# Binding a mixed polar and nonpolar surface on a phosphotyrosine phosphatase domain

A surface that mixes exposed hydrocarbon, polar groups and positive charge poses a problem of balance: a binder must cover the nonpolar parts without stranding groups that were satisfied in water. Here that surface belongs to a phosphotyrosine protein phosphatase I domain-containing protein, and the partner is a 76-residue minibinder. All structures and effects on binding come from a model's predictions, not from measurement.

Target sequence: MIDVPTVLFVCVHNAGRSQMAAGLLAKYAGPRIVVRSAGSTPADEVNATVVEITMGCGDACPVFPGKRYLDWDLPDPSGLPVEAVRPIRNEIDARVRTLAEELLG

Starting binder: QPFSPEDWRRFVEQVIEELAGQSFREIVARAAWLARVLADSPEDARRAGRVILRATLKRLGPVSDDDRAFARSAFQ

Predicted starting complex, target first:
């Protein structure tokens, strides 16, 4: 049985960064990675998460032993035209590809 | 590496679940915005919009004619 890694993207402001990241990673990895996004993490789902990534929200999140935590400092897309959001999306795309290679390598 | 129709369908299901409790129009506006920023071209965004609109209406059930018109406009 292959153990499928789980990635949770969290953004408290819910400005779209976590949703972009989740969509791009799920497209890239398909069923090989379980991908979730949230504004906050329910306690029972935290136990399943292998990697939790916060996206410039700054709020303290519970830290559990044996889980990997990352913070991606990304610009806030709120209020920007789509053309100005695409560079942010592209940076997220590059980071999720690197993460997928690490997890699936 | 464009999103396939199935990629868009799975993605919008996740967005709807994450935004549970928000209004139909709020969910539609976010899904439309995400389609525009994630698609590689305006043509890809329009194709995504058709898939996402169908999935959103199917998932969220019957809506008023005004809400349906709002959704069609959001995905143009």
């Amino acid at each position: 049985m292959i153990d499928v890694p789980t990635v949770l993207f969290v953004c408290v402001h819910n400005a779209g960064r976590s949703q972009m990241a989740a969509g791009l990673l799920a497209k890239y990895a398909g069923p090989r990675i379980v991908v979730r996004s949230a504004g906050s993490t329910p306690a029972d789902e935290v136990n399943a998460t292998v990697v939790e990534i916060t996206m410039g929200c700054g709020d303290a999140c519970p830290v559990f032993p044996g889980k990997r935590y990352l913070d991606w400092d990304l610009p806030d897309p709120s209020g920007l035209p789509v053309e100005a959001v695409r560079p942010i999306r592209n940076e997220i795309d590059a980071r999720v590809r690197t993460l997928a290679e690490e997890l699936l390598g | 590496q464009p999103f396939s129709p199935e990629d868009w369908r799975r993605f919008v299901e996740q967005v709807i679940e994450e935004l549970a409790g928000q209004s139909f129009r709020e969910i539609v506006a976010r899904a439309a915005w995400l389609a525009r920023v994630l698609a590689d071209s305006p043509e890809d965004a329009r194709r995504a919009g058709r898939v996402i609109l169908r999935a959103t209406l199917k998932r969220l059930g019957p809506v008023s004619d005004d809400d349906r018109a709002f959704a069609r406009s959001a995905f143009q």

The binder's N-terminal loop lies on a target helix bearing Gly23, Leu24 and Lys27. Its helix 1 runs past target Gln19 and the strand around Ser37, while its helix 2 reaches Met20, Val82 and Val85. Each variant is compared with the template, the best design so far. Swaps are always in the binder, and the residues they touch are the target's.

## The N-terminal loop and its neighbours

The first variant combines Gln1 to Ser with Phe3 to Trp. Gln1 makes a backbone hydrogen bond to target Lys27, and Phe3 rests on Gly23, Leu24 and Lys27. The variant is predicted to bind more tightly and becomes the template. Ser1 adds a side-chain hydrogen bond to Lys27, while Trp3 covers the same patch as before, where glycine leaves room for a flat ring. Either swap could contribute.

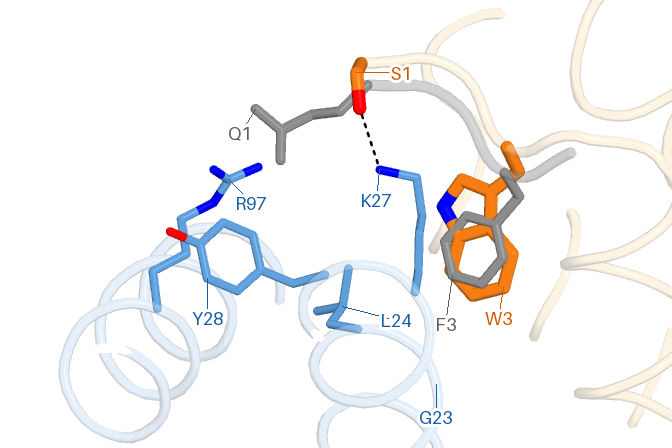
Phe3 to Trp and Gln1 to Ser near target Gly23, Leu24 and Lys27, with old side chains gray, new ones orange and target residues blue. Only one of the repeated predictions is pictured each time, with dashes for its possible hydrogen bonds; the text goes by what most predictions agree on, which may be fewer bonds.

Trp3 to Phe restores the earlier ring on that patch, alongside Thr56 to Ile in helix 3, which has no steady target contact. Predicted affinity is about the same, so the template stays. Phe3 touches the same residues and Ile56 remains uninvolved, suggesting that either ring serves.

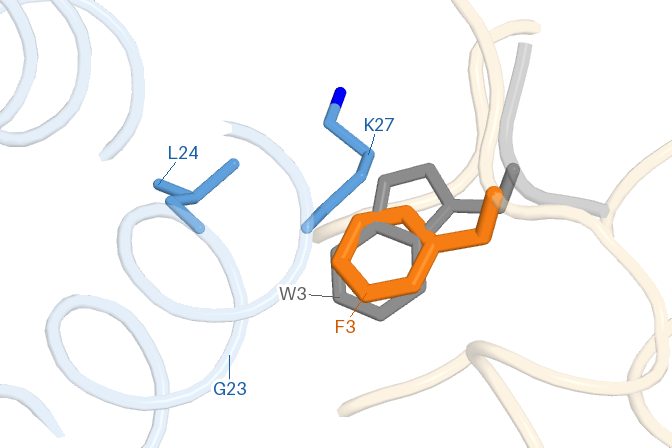
Trp3 to Phe beside target Gly23, Leu24 and Lys27.

A broader variant carries Trp3 to Tyr, Glu18 to Asp, Arg36 to Gln and Leu38 to Asp. Besides the ring's patch, this involves Glu18's hydrogen bonds to Gln19 and Ser37, Arg36's contacts with Val82 and Arg86, and Leu38's seat on Met20 and Leu24. It is predicted to bind far more weakly. Tyr3 holds only Lys27, the shorter Asp18 hardly reaches its partners, Gln36 leaves Val82, and Asp38 puts charge against nonpolar side chains. Any of these may be costly.

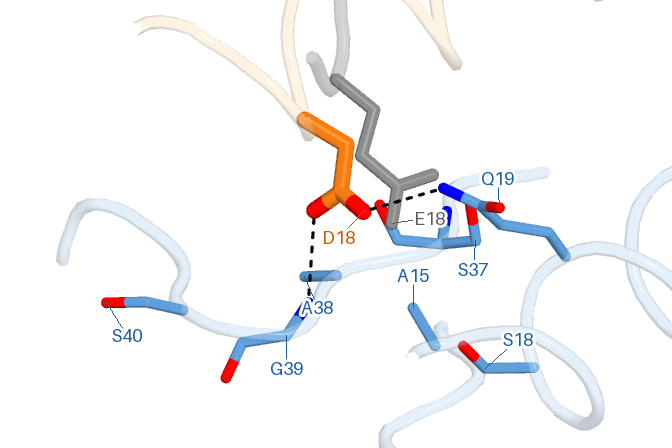
Glu18 to Asp near target Gln19, Ser37, Gly39 and Ser40.

## Helix 1 and the target strand

Phe11 to Leu alters a residue lying on target Gln19 and Gly23, and Glu18 to His replaces the hydrogen-bonding partner of Gln19 and Ser37. The pair is expected to enhance affinity, and both enter the template. Leu11 only grazes the target, but His18 keeps the Ser37 bond, adds one to the Gly39 backbone and touches Ala15. A ring that both packs and hydrogen bonds plausibly suits this polar edge, though its effect is not isolated.

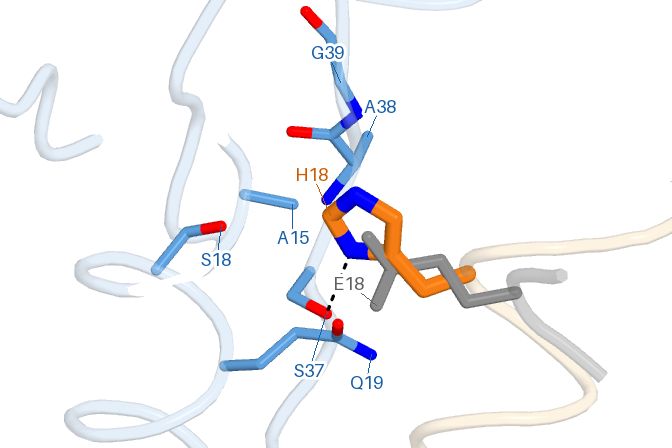
Glu18 to His among target Ala15, Gln19, Ser37, Ala38 and Gly39.

His18 to Glu reverses that swap, together with Trp3 to Phe, Asp7 to Asn and Arg30 to Gln. Trp3 and Asp7 both lean on Lys27, and Arg30, in helix 2, hydrogen bonds to Gln19. The variant roughly matches the template in silico and is not kept. Glu18 now also reaches the Gly39 backbone, and the other replacements preserve their contacts, so the interactions may matter more than the residues supplying them.

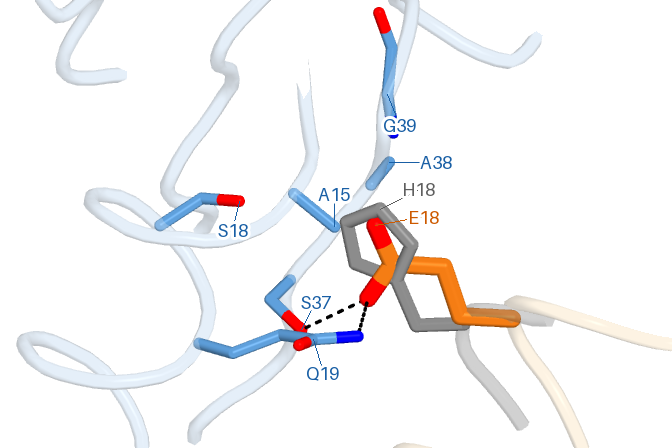
His18 to Glu beside target Gln19, Ser37 and Gly39.

Glu17 to Arg reverses a charge that forms a salt bridge with target Arg36, while Gln22 to Arg alters a loop residue without steady contact. Predicted binding hardly moves. Arg17 lies against the target arginine despite their like charges, and Arg22 finds no partner. The salt bridge seems to contribute little, perhaps because water screens it.

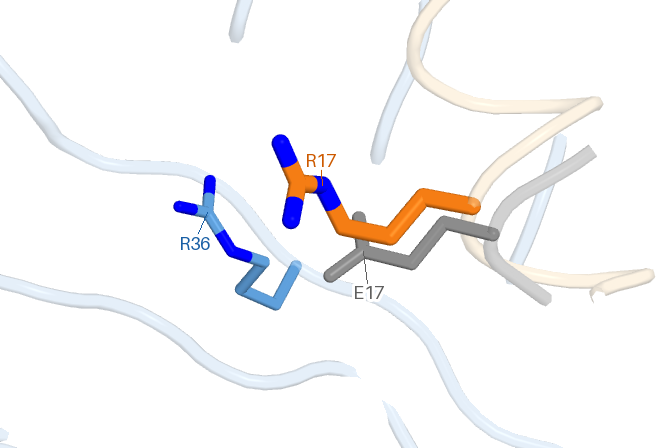
Glu17 to Arg next to target Arg36.

The same Glu17 to Arg swap is next paired with Gln14 to Leu, replacing a residue that touches Ala22 and hydrogen bonds to the backbone of Ala22 and Gly23. No appreciable change in affinity is expected, and the template stands. Arg17 again meets target Arg36, while Leu14 keeps only the packing on Ala22, which may compensate for the lost bonds.

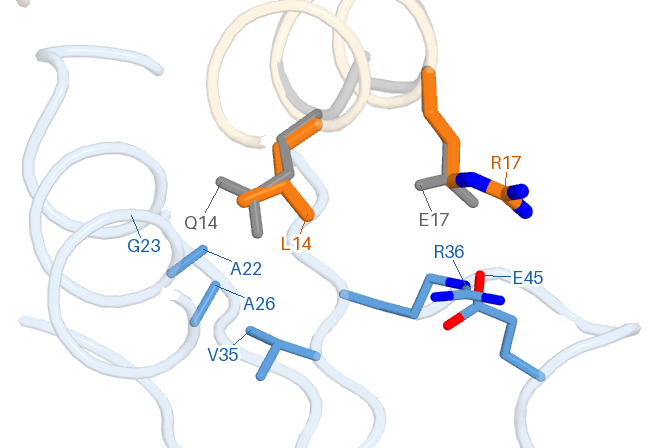
Gln14 to Leu and Glu17 to Arg near target Ala22, Gly23 and Arg36.

## Helix 2 and the flanking contacts

Pro2 to Ala, Arg30 to Lys, Arg36 to Asn and Leu38 to Glu come together. Pro2 brushes Lys27, Arg30 bonds to Gln19, binder Arg36 rests on Val82, and Leu38 lies across Met20, Leu24 and Arg89. Predicted affinity is lower. Glu38 gains a salt bridge to Arg89 but leaves Met20, while Lys30 loses Gln19 and Asn36 loses Val82. The new charge pair apparently cannot repay these combined losses.

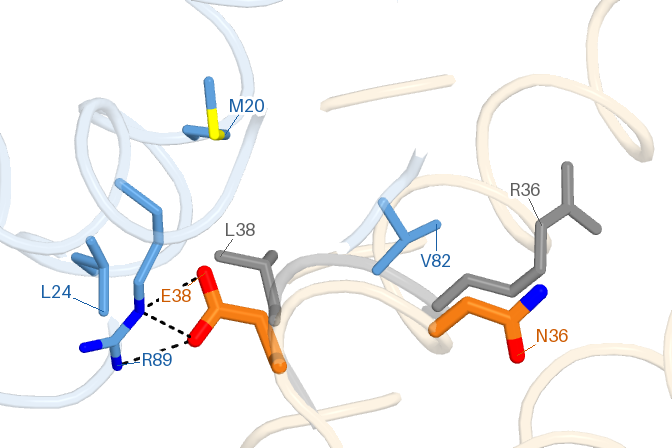
Leu38 to Glu and Arg36 to Asn near target Met20, Leu24, Val82 and Arg89.

Another variant joins Trp3 to Phe and Arg30 to Gln with Trp33 to Phe and Leu38 to Ile. Trp33 spans target Gly16, Met20, Pro77 and Val85, and Leu38 also covers Met20. This set is predicted to diminish binding. Phe33 reaches only Val85, and Ile38 gives up its packing, leaving a backbone bond to Arg89. Since Phe3 and Gln30 were tolerated earlier and still make their contacts, the smaller ring and the altered branching are the likelier causes.

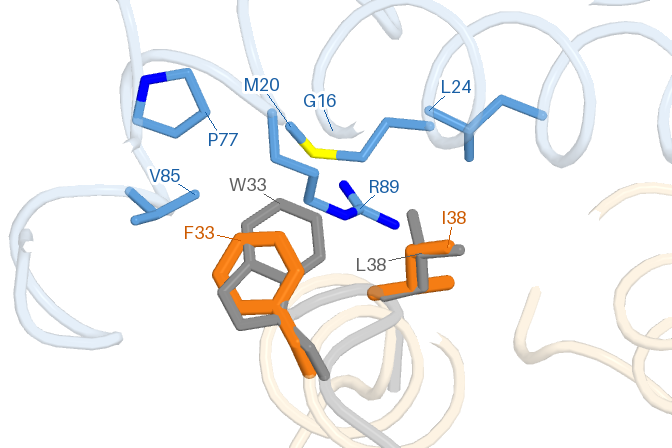
Trp33 to Phe and Leu38 to Ile around target Gly16, Met20, Leu24, Pro77, Val85 and Arg89.

In helix 1, Val15 to Ala trims a side chain that skims Gln19, and Glu17 to Arg again removes the salt bridge to target Arg36. The variant is predicted to bind about as well as the template. Ala15 still skims Gln19, and Arg17 has no steady contact here, so both positions look peripheral.

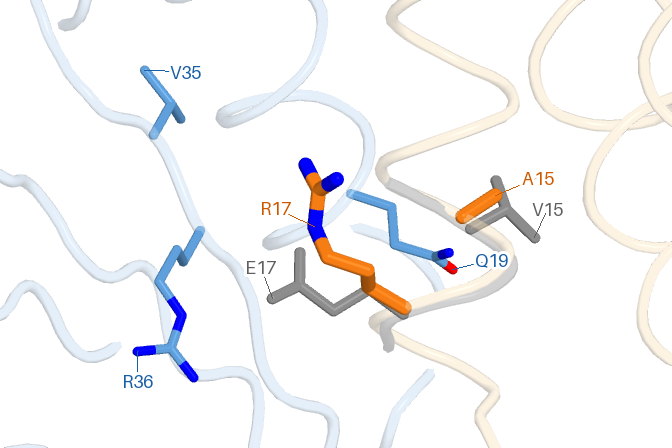
Glu17 to Arg and Val15 to Ala near target Gln19 and Arg36.

Trp3 to Gln replaces the ring over Gly23 and Lys27, while Leu11 to Tyr enlarges a residue only lightly touching Gln19 and Gly23. The pair underperforms badly in silico. Tyr11 packs on Gly23, but Gln3 retains only Lys27, and binder Ser1 and Asp7 lose their hold on that lysine. The ring may help position the whole N-terminus, although a penalty from Tyr11 cannot be excluded.

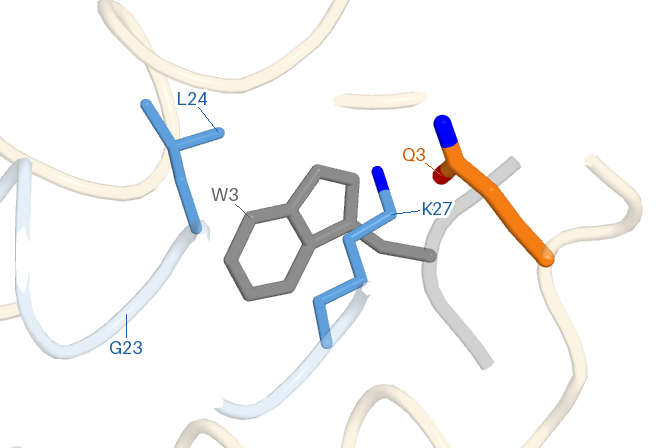
Trp3 to Gln beside target Gly23, Leu24 and Lys27.

Ser1 to Ala and Arg30 to Val remove side chains that hydrogen bond to Lys27 and Gln19, respectively. The result is predicted to bind more weakly. Ala1 keeps its backbone bond, whereas Val30 makes no steady contact. Since Ser1's side-chain bond has lapsed before without cost, valine's short reach is the more probable explanation.

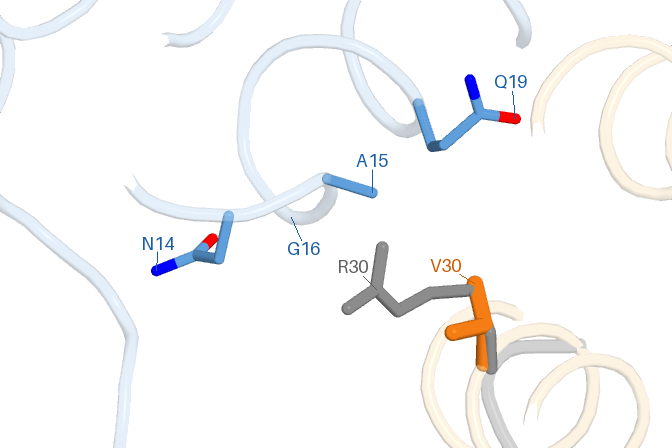
Arg30 to Val near target Asn14, Ala15, Gly16 and Gln19.

Arg30 to Leu also removes the Gln19 bond, this time with Asp7 to Glu, which lengthens an acid resting on Lys27. Predicted affinity is essentially unchanged, and neither swap is adopted. Leu30 settles on Ala15, and Glu7 forms a salt bridge with Lys27. The Gln19 bond thus seems replaceable when other contacts make up for it.

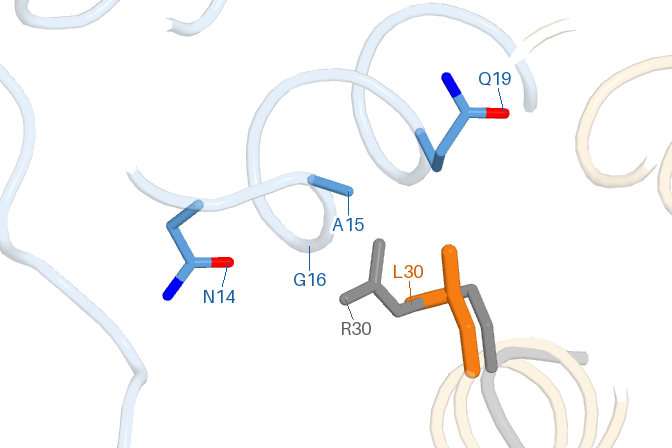
Arg30 to Leu near target Ala15, Gly16 and Gln19.

Val15 to Gln, Glu17 to Gln, Arg30 to Phe and Leu34 to Ile alter the surroundings of target Gln19. Val15, Arg30 and Leu34 all approach it, Leu34 also touches Met20, and Glu17 pairs with target Arg36. These swaps are expected to reduce affinity. Gln17 loses contact, yet Gln15 packs on Gln19, Phe30 covers Ala15, Gly16 and Gln19, and Ile34 keeps its neighbours. Lost hydrogen bonds, including those of binder Gln14, may outweigh the added packing, but no single cause stands out.

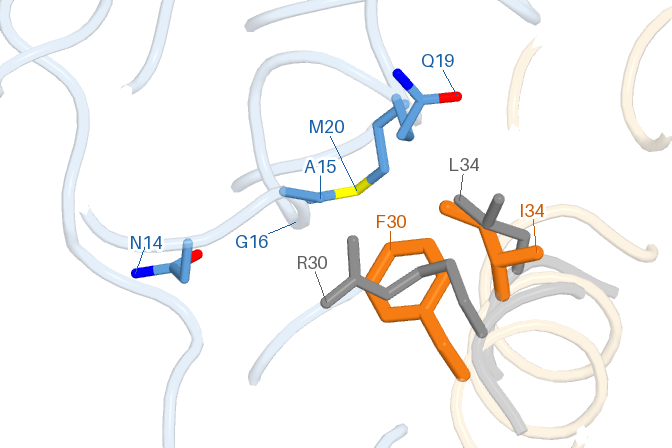
Arg30 to Phe and Leu34 to Ile near target Ala15, Gly16, Gln19 and Met20.

## The two helices along the Gln19 to Ala26 ridge

Arg10 to Tyr, Leu11 to Met, Gln14 to Leu and Leu38 to Phe make the binder face more hydrophobic. Arg10 and Leu11 barely reach this target ridge, Gln14 bonds to its backbone, and Leu38 covers Met20, Leu24 and Arg89. The variant is level with the template in silico and is set aside. Tyr10 packs on Ala26 and bonds to the Val35 backbone, Met11 and Leu14 lie on the ridge, and Phe38 preserves leucine's contacts. Extra contact evidently need not raise predicted affinity.

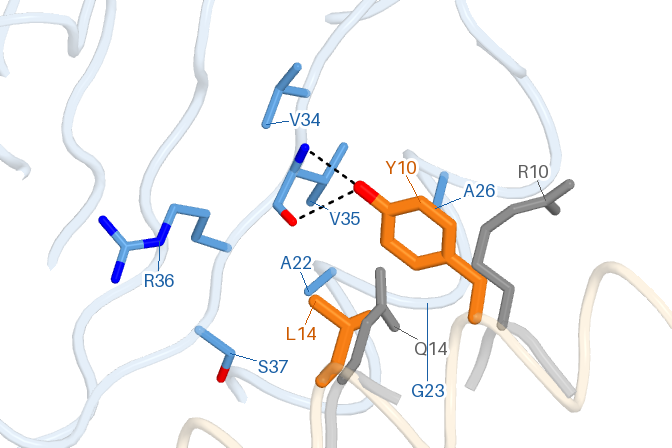
Gln14 to Leu and Arg10 to Tyr near target Ala22, Ala26, Val35 and Arg36.

Gln14 to Leu and Glu17 to Arg return with Arg10 to Thr and Leu19 to Met. Gln14 and Glu17 engage the ridge backbone and target Arg36, respectively, while Arg10 brushes Ala26 and Leu19 has no steady contact. This combination is predicted to boost binding and becomes the template. Leu14 rests on Ala22 and Arg17 on target Arg36, as when that pair alone was neutral. The difference therefore seems to involve Thr10 or Met19, but both scarcely touch the target, and the contacts do not explain the gain.

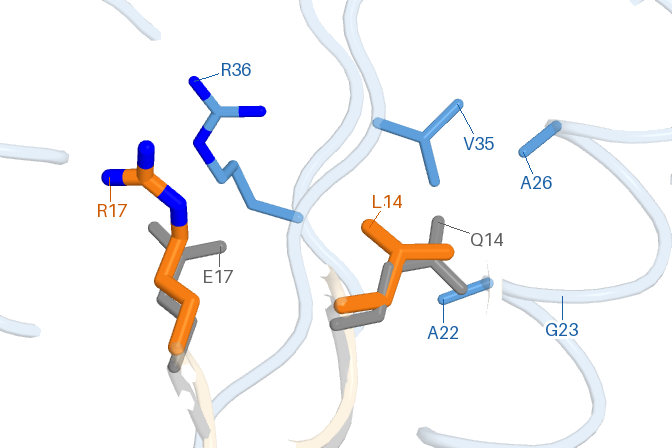
Gln14 to Leu and Glu17 to Arg beside target Ala22, Gly23 and Arg36.

In this template His18 bonds to Ser37 and the backbone of Ala38 and Gly39, and Arg30 bonds to Gln19. With His18 to Glu and Arg30 to Lys, predicted affinity is lower. Glu18 bonds to Gln19 and Ser37 but misses the backbone, and Lys30 merely packs on Gln19. The earlier, tolerated Glu18 variant kept the Gly39 bond and position 30's bond to Gln19, so either loss could matter here.

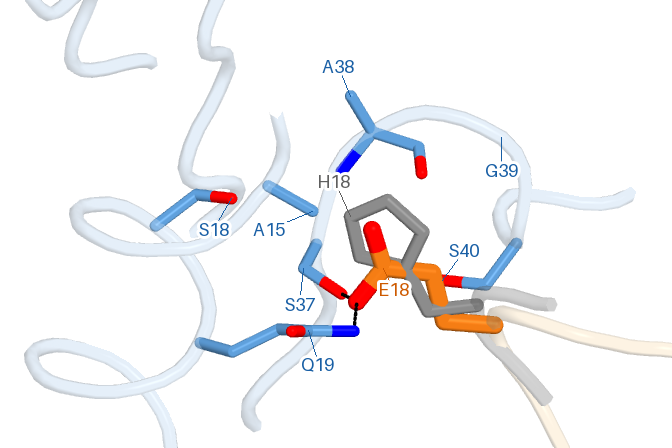
His18 to Glu among target Gln19, Ser37, Ala38 and Gly39.

Leu11 to Phe restores the starting ring at a position grazing Gln19 and Gly23, and Ala31 to Leu enlarges a residue without steady contact. Binding is predicted to stay about the same. Phe11 packs on both target residues and Leu31 on none, while binder Trp33 and Leu34 lose Met20, possibly a trade. The result also hints that His18 drove the earlier gain it shared with Leu11.

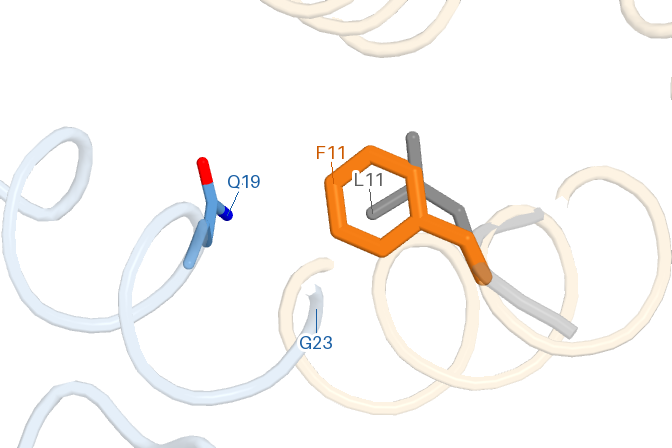
Leu11 to Phe against target Gln19 and Gly23.

Arg17 to Asn, Met19 to Val, Arg36 to Met and Leu38 to Val affect both helices. Arg17 lies on target Arg36, Met19 brushes Gln19, binder Arg36 makes a backbone bond to Arg86, and Leu38 covers Met20, Leu24 and Arg89. The variant underperforms in silico. Asn17 and Val19 make little or no contact, and although Met36 gains Val82, Val38 packs only on Leu24. Valine is probably too short to reach Met20, though the other swaps may share the cost.

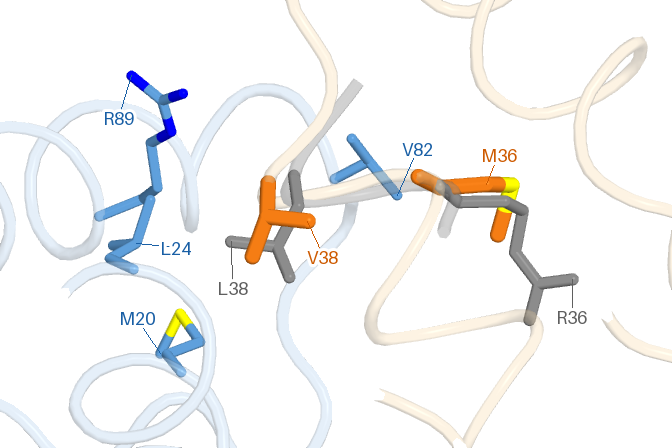
Leu38 to Val and Arg36 to Met near target Met20, Leu24, Val82 and Arg89.

## What the site asks of a binder

The best design carries Ser1, Trp3, Thr10, Leu11, Leu14, Arg17, His18 and Met19. It is predicted to bind far more tightly than the starting binder, with a confidently modelled interface.

Final binder: SPWSPEDWRTLVELVIRHMAGQSFREIVARAAWLARVLADSPEDARRAGRVILRATLKRLGPVSDDDRAFARSAFQ

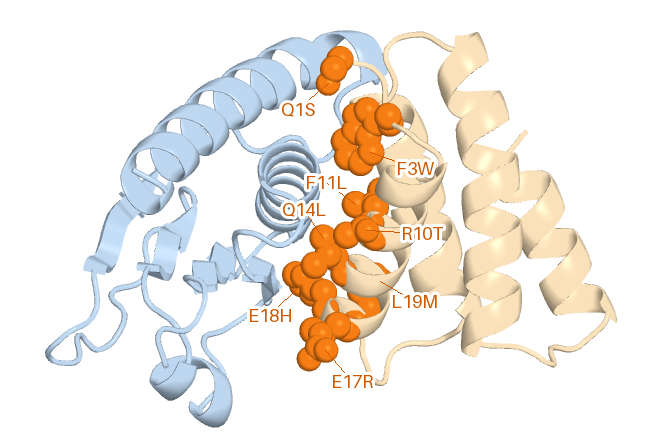
The final complex, with the target pale blue, the binder pale orange and side chains that differ from the start shown as orange spheres.

The predictions favor Trp or Phe at binder position 3, over target Gly23, Leu24 and Lys27. At position 18 they favor a side chain that hydrogen bonds to Ser37 and the nearby backbone, preferably His. Position 30 suits Arg or Gln bonded to Gln19, with Leu tolerated alongside Glu7. Helix 2 supplies the nonpolar centre: Trp33, Leu34, Val37 and Leu38 surround target Met20, with Phe an apparent alternative at 38. Positions 11, 14 and 17 are more permissive, and complementing the charge of target Arg36 brings no evident advantage.

The predictions disfavor Gln or Tyr at position 3, Asp at 18, Lys, Val or Phe at 30, a smaller ring at 33, and acidic or beta-branched residues at 38. Each appeared alongside other swaps, so these warnings are inferences. Together they point to a binder that keeps the target's nonpolar patches covered while reaching the polar groups between them.